Student: The target is the SAM domain of Protein Smaug homolog 1 from Macaca fascicularis: SGMKDVPAWLKSLRLHKYAALFSQMTYEEMMALTECQLEAQNVTKGARHKIVISIQKLKERQNLLKSLERDIIE

The starting binder is a nanobody, numbered sequentially along its chain: QVQLVESGGGLVQAGGSLRLSCAASGITSSISWMGWYRQAPGKERELVAGINIRRGTTYYADSVKGRFTISRDNAKNTVYLQMNSLKPEDTAVYYCAAMARLGGLENYWGQGTQVTVSS

Folding the sequences together gives this model.
Amino acid sequence: SGMKDVPAWLKSLRLHKYAALFSQMTYEEMMALTECQLEAQNVTKGARHKIVISIQKLKERQNLLKSLERDIIE
Amino acid sequence: QVQLVESGGGLVQAGGSLRLSCAASGITSSISWMGWYRQAPGKERELVAGINIRRGTTYYADSVKGRFTISRDNAKNTVYLQMNSLKPEDTAVYYCAAMARLGGLENYWGQGTQVTVSS
């Protein structure tokens, strides 16, 4: 489910040229990406930083949504 | 198709050292990155150290910087994790991982090796 939004997410970041890197990756693998791993895939320095920060923001949003979901169910 | 075999785990007293090895086989020319993750009971798996196979660029988690060193022997398709000044909080199952390009980017995992640090 989270992985089918990745093409649109990359396009919104102007990083859709890297879409192939993510196509064989699980959500958990994507969320754990580091700059060292991205460097190994020849991703440019600016793009690596942008990807890692954007993943951190996705993690933060998901944690917030899980919190809100728990409050609603209760 | 890449296979990873870890060795070198065990029981060690705090302050001690261990050296983990991960030997890769199969289509090893496609491997671009190798590294070590660990997972302690009740915790999420975390990346401990990694290395870019071509460039040699390394990564370390803050919790292990200065104590752990990742290195490679490209002739043997092997990476090592030298773990010094071990602490009880380093206790975990350690997994070798590799990223390889075989048509697309794929991740490969070893079966894991237990490291236990007693106080």
């Amino acid at each position: 489910s989270g992985m089918k939004d990745v093409p649109a997410w990359l396009k919104s970041l102007r990083l859709h040229k890297y879409a192939a890197l993510f196509s064989q990756m699980t959500y958990e693998e994507m969320m754990a990406l580091t700059e060292c791993q991205l460097e190994a895939q020849n991703v440019t320095k600016g793009a690596r930083h942008k990807i890692v920060i954007s993943i951190q923001k996705l993690k933060e949003r998901q944690n917030l949504l899980k919190s809100l979901e728990r409050d609603i169910i209760e | 198709q890449v296979q990873l075999v870890e060795s070198g785990g065990g029981l060690v007293q705090a302050g001690g050292s261990l050296r983990l090895s991960c030997a890769a086989s199969g289509i090893t020319s496609s491997i671009s990155w190798m590294g070590w993750y660990r997972q302690a009971p009740g915790k999420e798996r975390e990346l401990v150290a990694g290395i870019n196979i071509r460039r040699g660029t390394t990564y370390y988690a803050d919790s292990v910087k200065g104590r752990f060193t990742i290195s490679r022997d490209n002739a043997k398709n092997t990476v090592y994790l030298q773990m010094n000044s071990l602490k009880p909080e380093d206790t975990a199952v350690y997994y070798c991982a590799a990223m390889a390009r075989l048509g697309g980017l794929e991740n490969y995992w070893g079966q894991g090796t237990q490291v236990t640090v007693s106080s």

Where do they meet?

Tutor: At a mostly helical site, centered on the target's Thr34 to Gln41 and reaching Leu21 and Glu29. All three of the nanobody's CDR loops and some framework residues take part. The structures are computed rather than measured, and so is every verdict on whether a substitution helps, hurts or makes no difference. Each round alters the incumbent, the best binder so far.

Student: What happens with glutamate in place of Arg55, phenylalanine in place of Tyr59, glutamate in place of Arg101 and tyrosine in place of Asn107?

Tutor: Predicted binding is far weaker, and no reliable pose emerges. Arg101 and Asn107 had hydrogen-bonded to the target's Gln41 and Glu29, respectively. A new negative charge near the target's Glu39 could also hurt, but the causes cannot be separated.

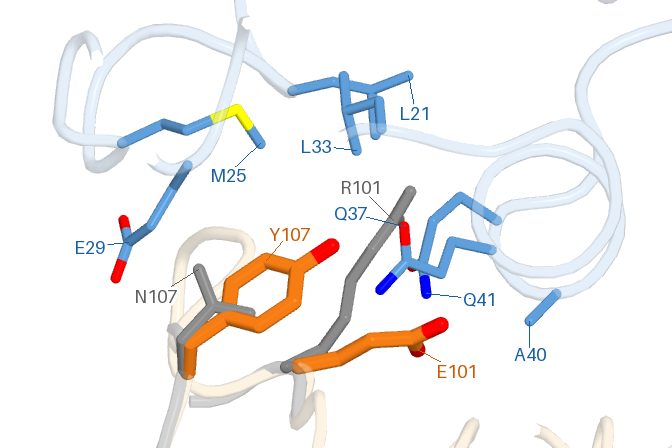
Tyr107 and Glu101 are overlaid on the earlier pose near the target's Glu29 and Gln41, with old side chains gray, new ones orange and target residues blue. Each close-up shows one of several predicted models, with close polar atoms joined by dashes; the text counts only contacts that most of the models share.

Student: And tyrosine in place of Gly50, leucine in place of Ile51, phenylalanine in place of Tyr59 and tyrosine in place of Arg101?

Tutor: That variant is far inferior by the score and cannot be placed with confidence. Gly50 only grazes the target's Cys36, and a ring there may lack room, though no single substitution is isolated.

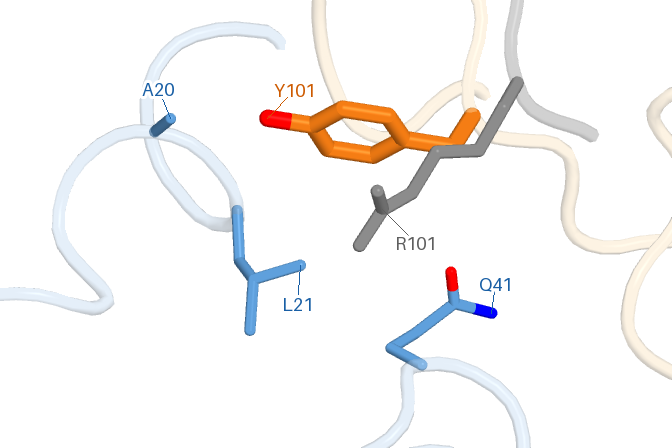
Tyr101 is overlaid on the earlier pose beside the target's Ala20, Leu21 and Gln41.

Student: What about leucine in place of Ala100?

Tutor: Predicted binding is much stronger, making this the incumbent. Ala100 in CDR3 had no steady contact, whereas Leu100 hydrogen-bonds through its backbone to the target's Gln41. So do Gly103 and Gly104 now, and Met99 rests against that glutamine, although Arg101 and Asn107 give up their side-chain hydrogen bonds. The leucine probably helps by shaping the loop, since its side chain does not pack on the target.

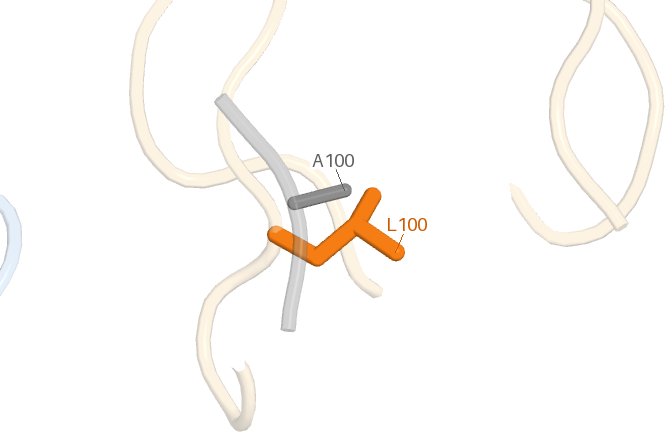
Leucine replaces Ala100, with no target residue close enough to be drawn.

Student: Suppose we put leucine in place of Gly104.

Tutor: By the score it is inferior. The backbone bond to the target's Gln41 survives, and the leucine adds packing on Leu21 and Gln24. However, the binder's Asn107 and Trp109 lose touch with the target's Glu29, which may offset the gain.

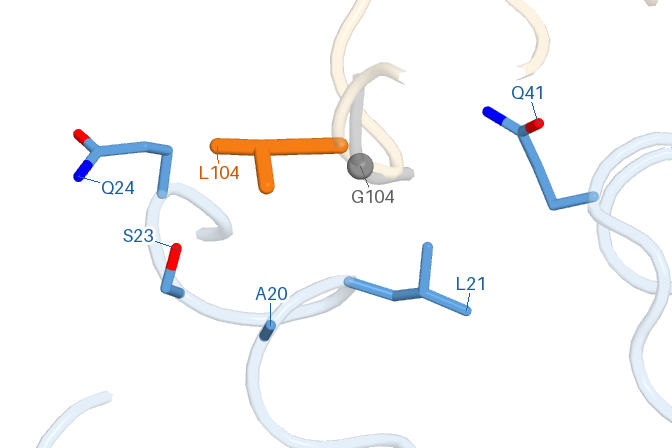
Leucine replaces Gly104 near the target's Leu21, Gln24 and Gln41.

Student: How about threonine in place of Ser32 and histidine in place of Leu102?

Tutor: The pair gives stronger predicted binding, and both carry forward. Thr32 in CDR1 keeps a hydroxyl and, like serine, packs on the target's Ala40 and hydrogen-bonds to Gln41. Neither residue at 102 makes steady contact, and the binder's Gly103, Glu106 and Asn107 lose interactions. The contacts don't explain the gain.

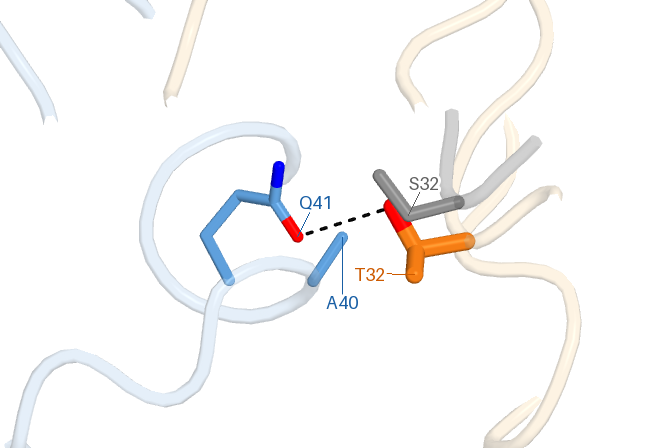
Threonine replaces Ser32 beside the target's Ala40 and Gln41.

Student: What follows from threonine in place of Gly103 and leucine in place of Glu106?

Tutor: Weaker predicted binding. Neither old residue held the target steadily, nor does Thr103. Leu106 gains packing on the target's Gln24 and Met25, so the contacts leave the decline unexplained.

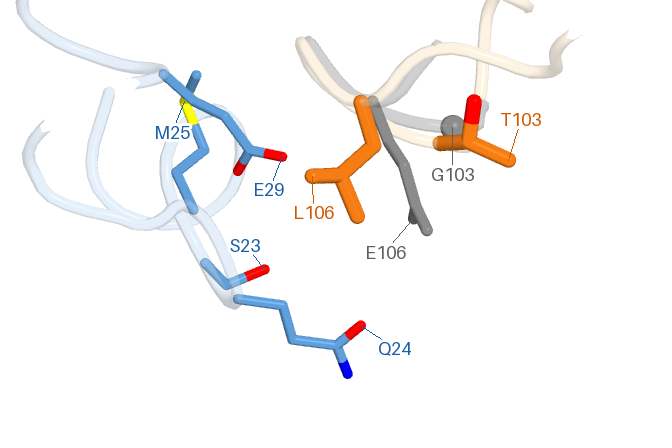
Leu106 and Thr103 are shown with the target's Ser23, Gln24, Met25 and Glu29.

Student: And leucine in place of Gly104, now that Thr32 and His102 are present?

Tutor: Again it is inferior by the score. The leucine touches the target's Leu21 and retains the backbone bond to Gln41. Nothing is lost elsewhere this time, so Glu29 cannot be the whole story. Perhaps this loop conformation prefers glycine's flexibility.

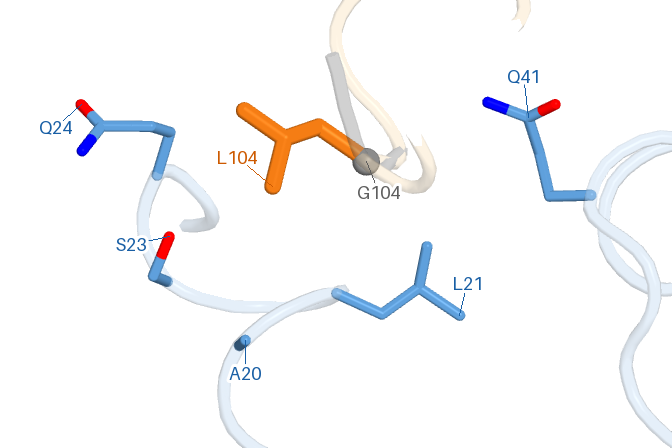
Leucine replaces Gly104 near the target's Ala20, Leu21 and Gln41.

Student: What does serine in place of Tyr59 do?

Tutor: It leaves predicted binding far weaker. The tyrosine in CDR2 lies against the target's Thr34 and Cys36, which serine scarcely reaches. Both have a hydroxyl, so the ring's reach and broad surface seem to be what matters.

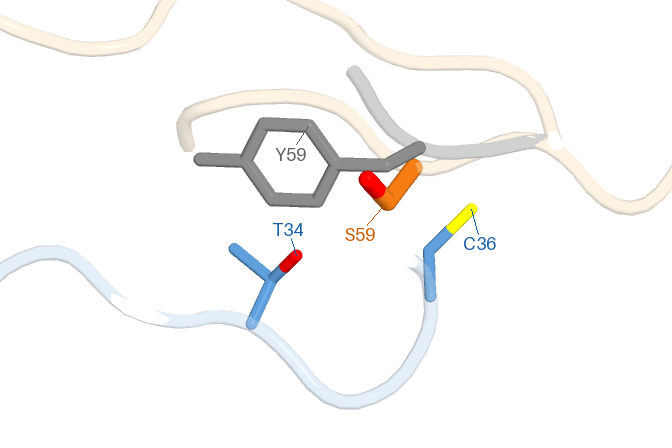
Serine replaces Tyr59 opposite the target's Thr34 and Cys36.

Student: Take valine in place of Trp33, tyrosine in place of Leu100, threonine in place of Arg101 and valine in place of Leu105.

Tutor: The result is far inferior by the score, with no trustworthy pose. Trp33 had covered the target's Cys36, Gln37 and Ala40. Leu105 had bonded backbone to backbone with the target's Leu21 and nestled among Leu21, Phe22, Met25, Leu33, Leu38 and Gln41. Shrinking both hydrophobic anchors is a plausible cause, though the other substitutions may contribute.

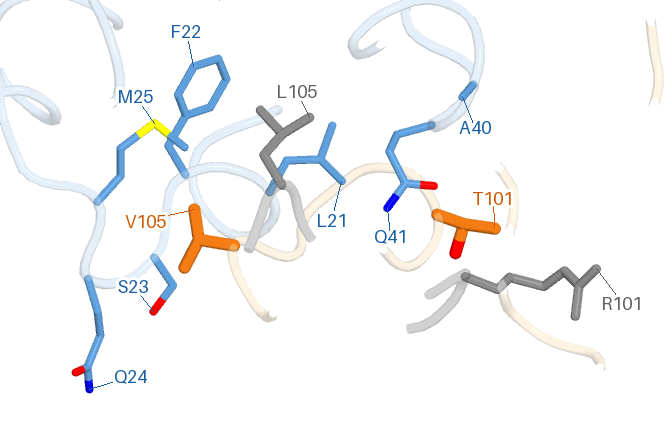
Val105 and Thr101 are overlaid on the earlier pose near the target's Leu21, Phe22, Met25 and Gln41.

Student: What about arginine in place of Asn52, aspartate in place of Tyr59, phenylalanine in place of Leu100 and threonine in place of Arg101?

Tutor: Predicted binding is much weaker. Arg52 turns a hydrogen bond with the target's Glu39 into a salt bridge, and Phe100 keeps the backbone bond to Gln41. But Asp59, like serine, hardly reaches Thr34 and Cys36, while the binder's Thr32 and Trp33 come off the target's Ala40. The lost packing may outweigh the new charge pair.

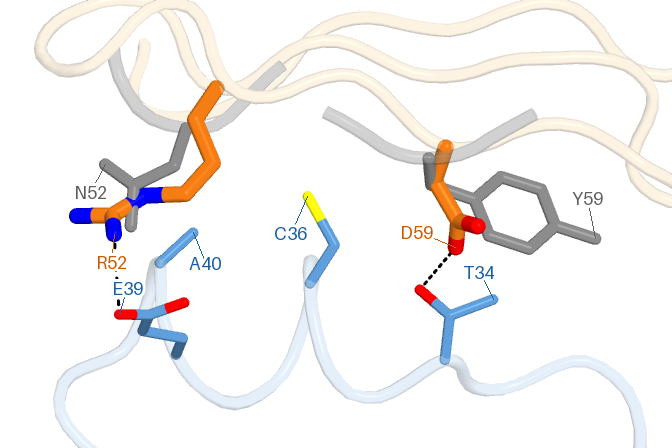
Arg52 and Asp59 are shown with the target's Thr34, Cys36, Glu39 and Ala40.

Student: And methionine in place of Tyr59 with isoleucine in place of Leu100?

Tutor: The score rates that inferior. Met59 keeps contact with the target's Cys36 but not Thr34. The backbone bonds from binder positions 100 and 104 to the target's Gln41 disappear, although Arg101 and Asn107 gain contacts. Either substitution could be responsible.

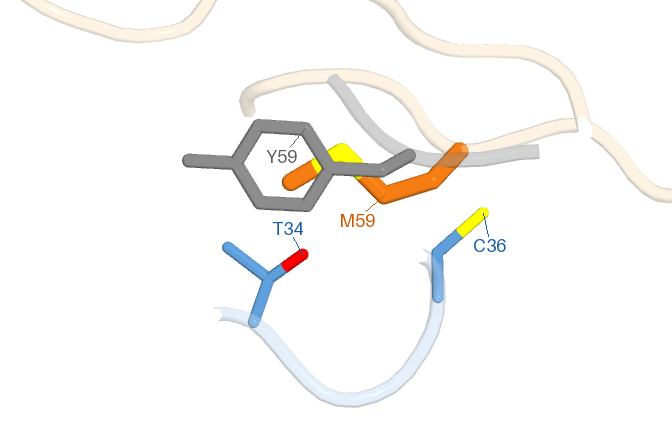
Methionine replaces Tyr59 near the target's Thr34 and Cys36.

Student: How does lysine in place of Gly50 fare?

Tutor: Predicted binding is far weaker, and the pose becomes uncertain. The glycine sits just off the target's Cys36. Both lysine and the earlier tyrosine accompany a lost pose, which suggests there is little room for a large side chain.

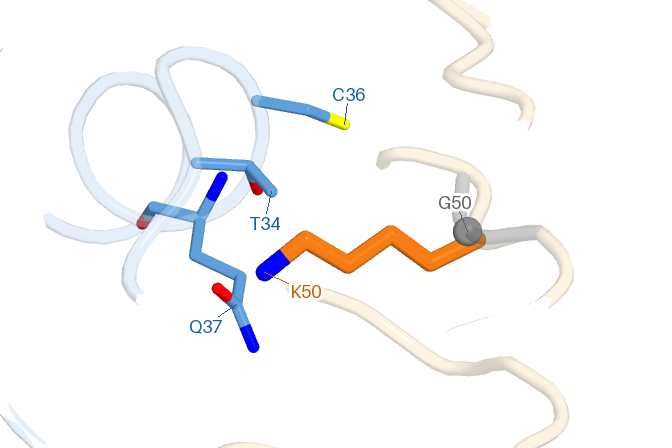
Lys50 is overlaid on the earlier pose by the target's Thr34, Cys36 and Gln37.

Student: What of isoleucine in place of Thr32 and arginine in place of Thr57?

Tutor: They are much inferior by the score, without a dependable pose. Thr32 had hydrogen-bonded to the target's Gln41, and Thr57 to Glu39. Isoleucine has no hydroxyl, and arginine may be too long despite its complementary charge. Their separate effects are unknown.

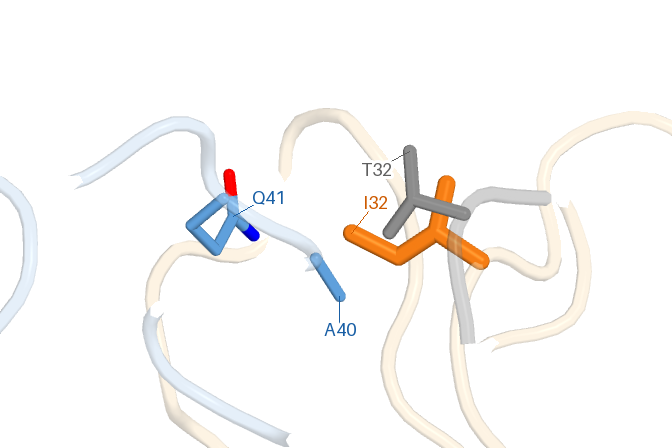
Isoleucine replaces Thr32 beside the target's Ala40 and Gln41.

Student: And proline in place of Arg101?

Tutor: Far weaker predicted binding results. Both residues merely brush the target's Gln41, so the contacts offer no explanation. Proline restricts the backbone and may not suit the loop as it stands.

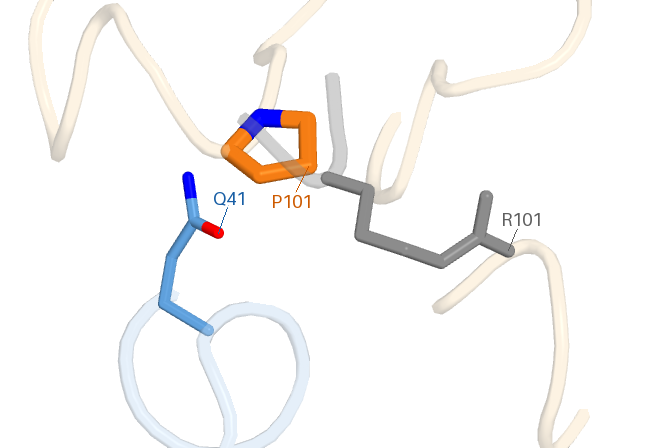
Proline replaces Arg101 near the target's Gln41.

Student: What happens with tryptophan in place of Arg55?

Tutor: It proves far inferior by the score, and no convincing pose forms. In the incumbent, Arg55 lies against the target's Glu39 and forms a salt bridge with it. Neither tryptophan nor the earlier glutamate can supply the positive charge, which probably matters here.

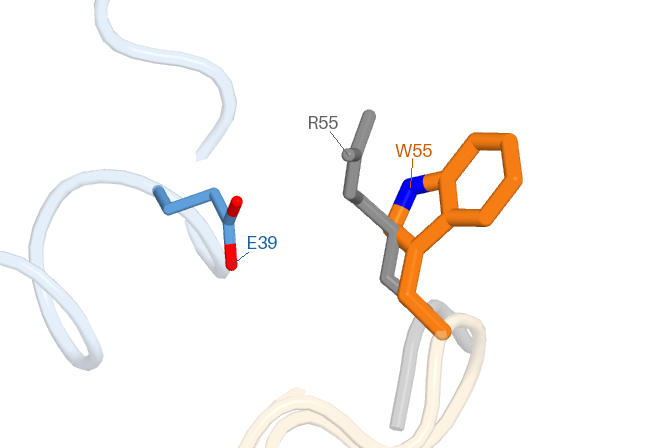
Trp55 is overlaid on the earlier pose beside the target's Glu39.

Student: Suppose we put valine in place of Leu100.

Tutor: Predicted binding becomes much weaker. The backbone bond to the target's Gln41 goes and the pose shifts. The binder's Arg54 and Arg101 find new contacts, but Arg55 and Thr57 lose interactions with the target's Glu39, and Tyr59 leaves Thr34. Valine and isoleucine both branch next to the backbone and both lose the Gln41 bond, so that shape may distort the loop.

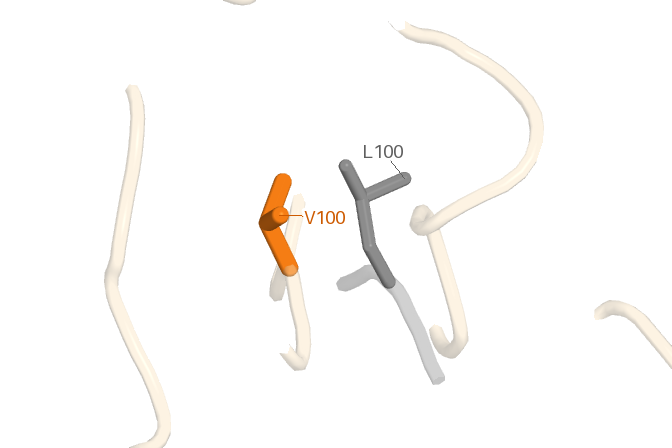
Valine replaces Leu100, with no target residue near enough to appear.

Student: What about proline in place of Arg101, threonine in place of Gly103, leucine in place of Gly104 and leucine in place of Glu106?

Tutor: Together they are superior by the score, and all enter the incumbent. Leu104 takes over Leu105's backbone bond to the target's Leu21 and packs among Leu21, Phe22, Leu33, Leu38 and Gln41. Leu105 now rests on the target's Gln24 and Met25. The backbones of His102 and Thr103 bond to the target's Gln41, while Pro101 and Leu106 make only glancing contact.

Each substitution had been in a losing variant, alone or paired. Combined, they apparently support a different loop arrangement, so none earns the credit alone.

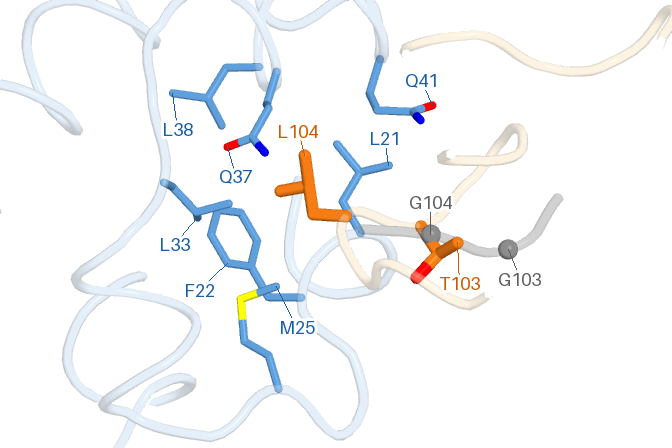
Leu104 and Thr103 are shown near the target's Leu21, Phe22, Leu33, Leu38 and Gln41, with the old binder overlaid on the new pose.

Student: And valine in place of that Leu104?

Tutor: Predicted binding is weaker. Valine keeps the backbone bond to the target's Leu21 and picks up Met25, but stops packing on Leu21 and Leu38. The shorter side chain seems to fill this hydrophobic patch less well, even though the binder's Thr103 adds a hydrogen bond.

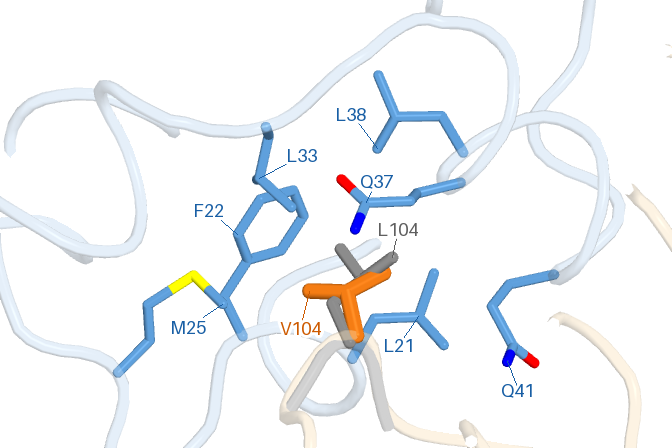
Valine replaces Leu104 among the target's Leu21, Phe22, Met25, Leu33 and Leu38.

Student: How about glutamine in place of Trp33?

Tutor: By the score, it is far inferior. Glutamine still touches the target's Cys36 and Ala40 but loses Gln37. The pose shifts, breaking the framework Tyr37's hydrogen bond to the target's Gln37 and loosening the binder's Asn52 and Arg55. The broad indole ring probably seats the whole nanobody.

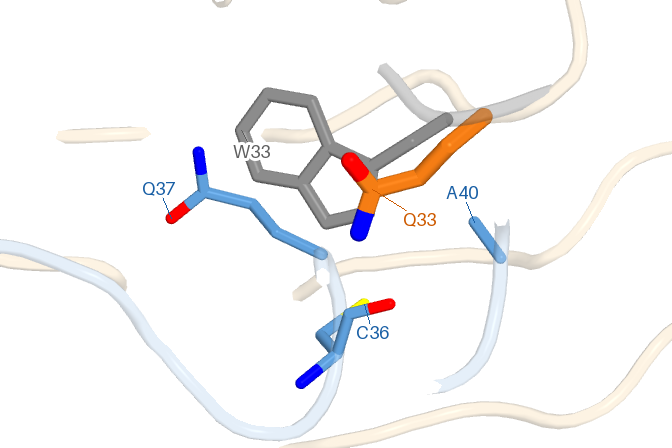
Glutamine replaces Trp33 opposite the target's Cys36, Gln37 and Ala40.

Student: Which design comes out best overall?

Tutor: The one carrying Thr32, Leu100, Pro101, His102, Thr103, Leu104 and Leu106. Its interface is modelled with confidence, and its predicted binding is far stronger than the starting nanobody's.

Its sequence is: QVQLVESGGGLVQAGGSLRLSCAASGITSSITWMGWYRQAPGKERELVAGINIRRGTTYYADSVKGRFTISRDNAKNTVYLQMNSLKPEDTAVYYCAAMLPHTLLLNYWGQGTQVTVSS

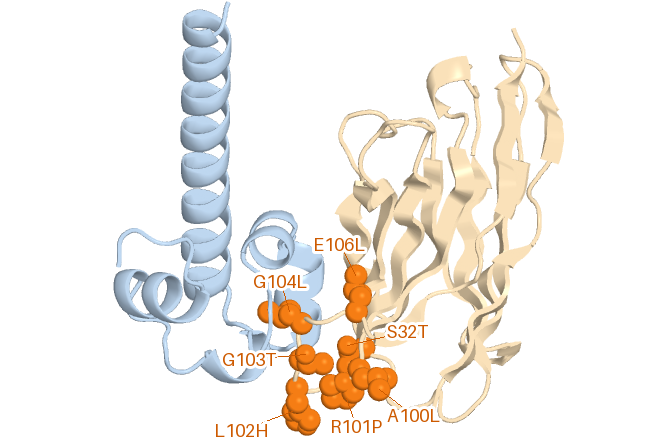
The final complex shows the target in pale blue and the binder in pale orange, with side chains that differ from the start as orange spheres.

Student: So what does this target want from a binder?

Tutor: The predictions favor large aromatics against the target's Thr34 to Ala40, supplied by the binder's Trp33 and Tyr59, with room left at Gly50. The target's Glu39 suits a positive charge at binder position 55, supported by hydrogen bonds from Asn52 and Thr57. The target's Gln41 is met by a small hydroxyl residue at 32 and by the CDR3 backbone, which leucine at 100 appears to position. The hydrophobic patch around the target's Leu21, Phe22, Leu33 and Leu38 favors a leucine, from binder position 105 or, in the rearranged loop, 104.

The predictions disfavor smaller residues at 33 and 59, bulk at 50, loss of the charge at 55, and valine at 100 or 104. They also suggest judging CDR3 substitutions in combination, because a residue that lowers predicted binding in one loop can belong to a better one.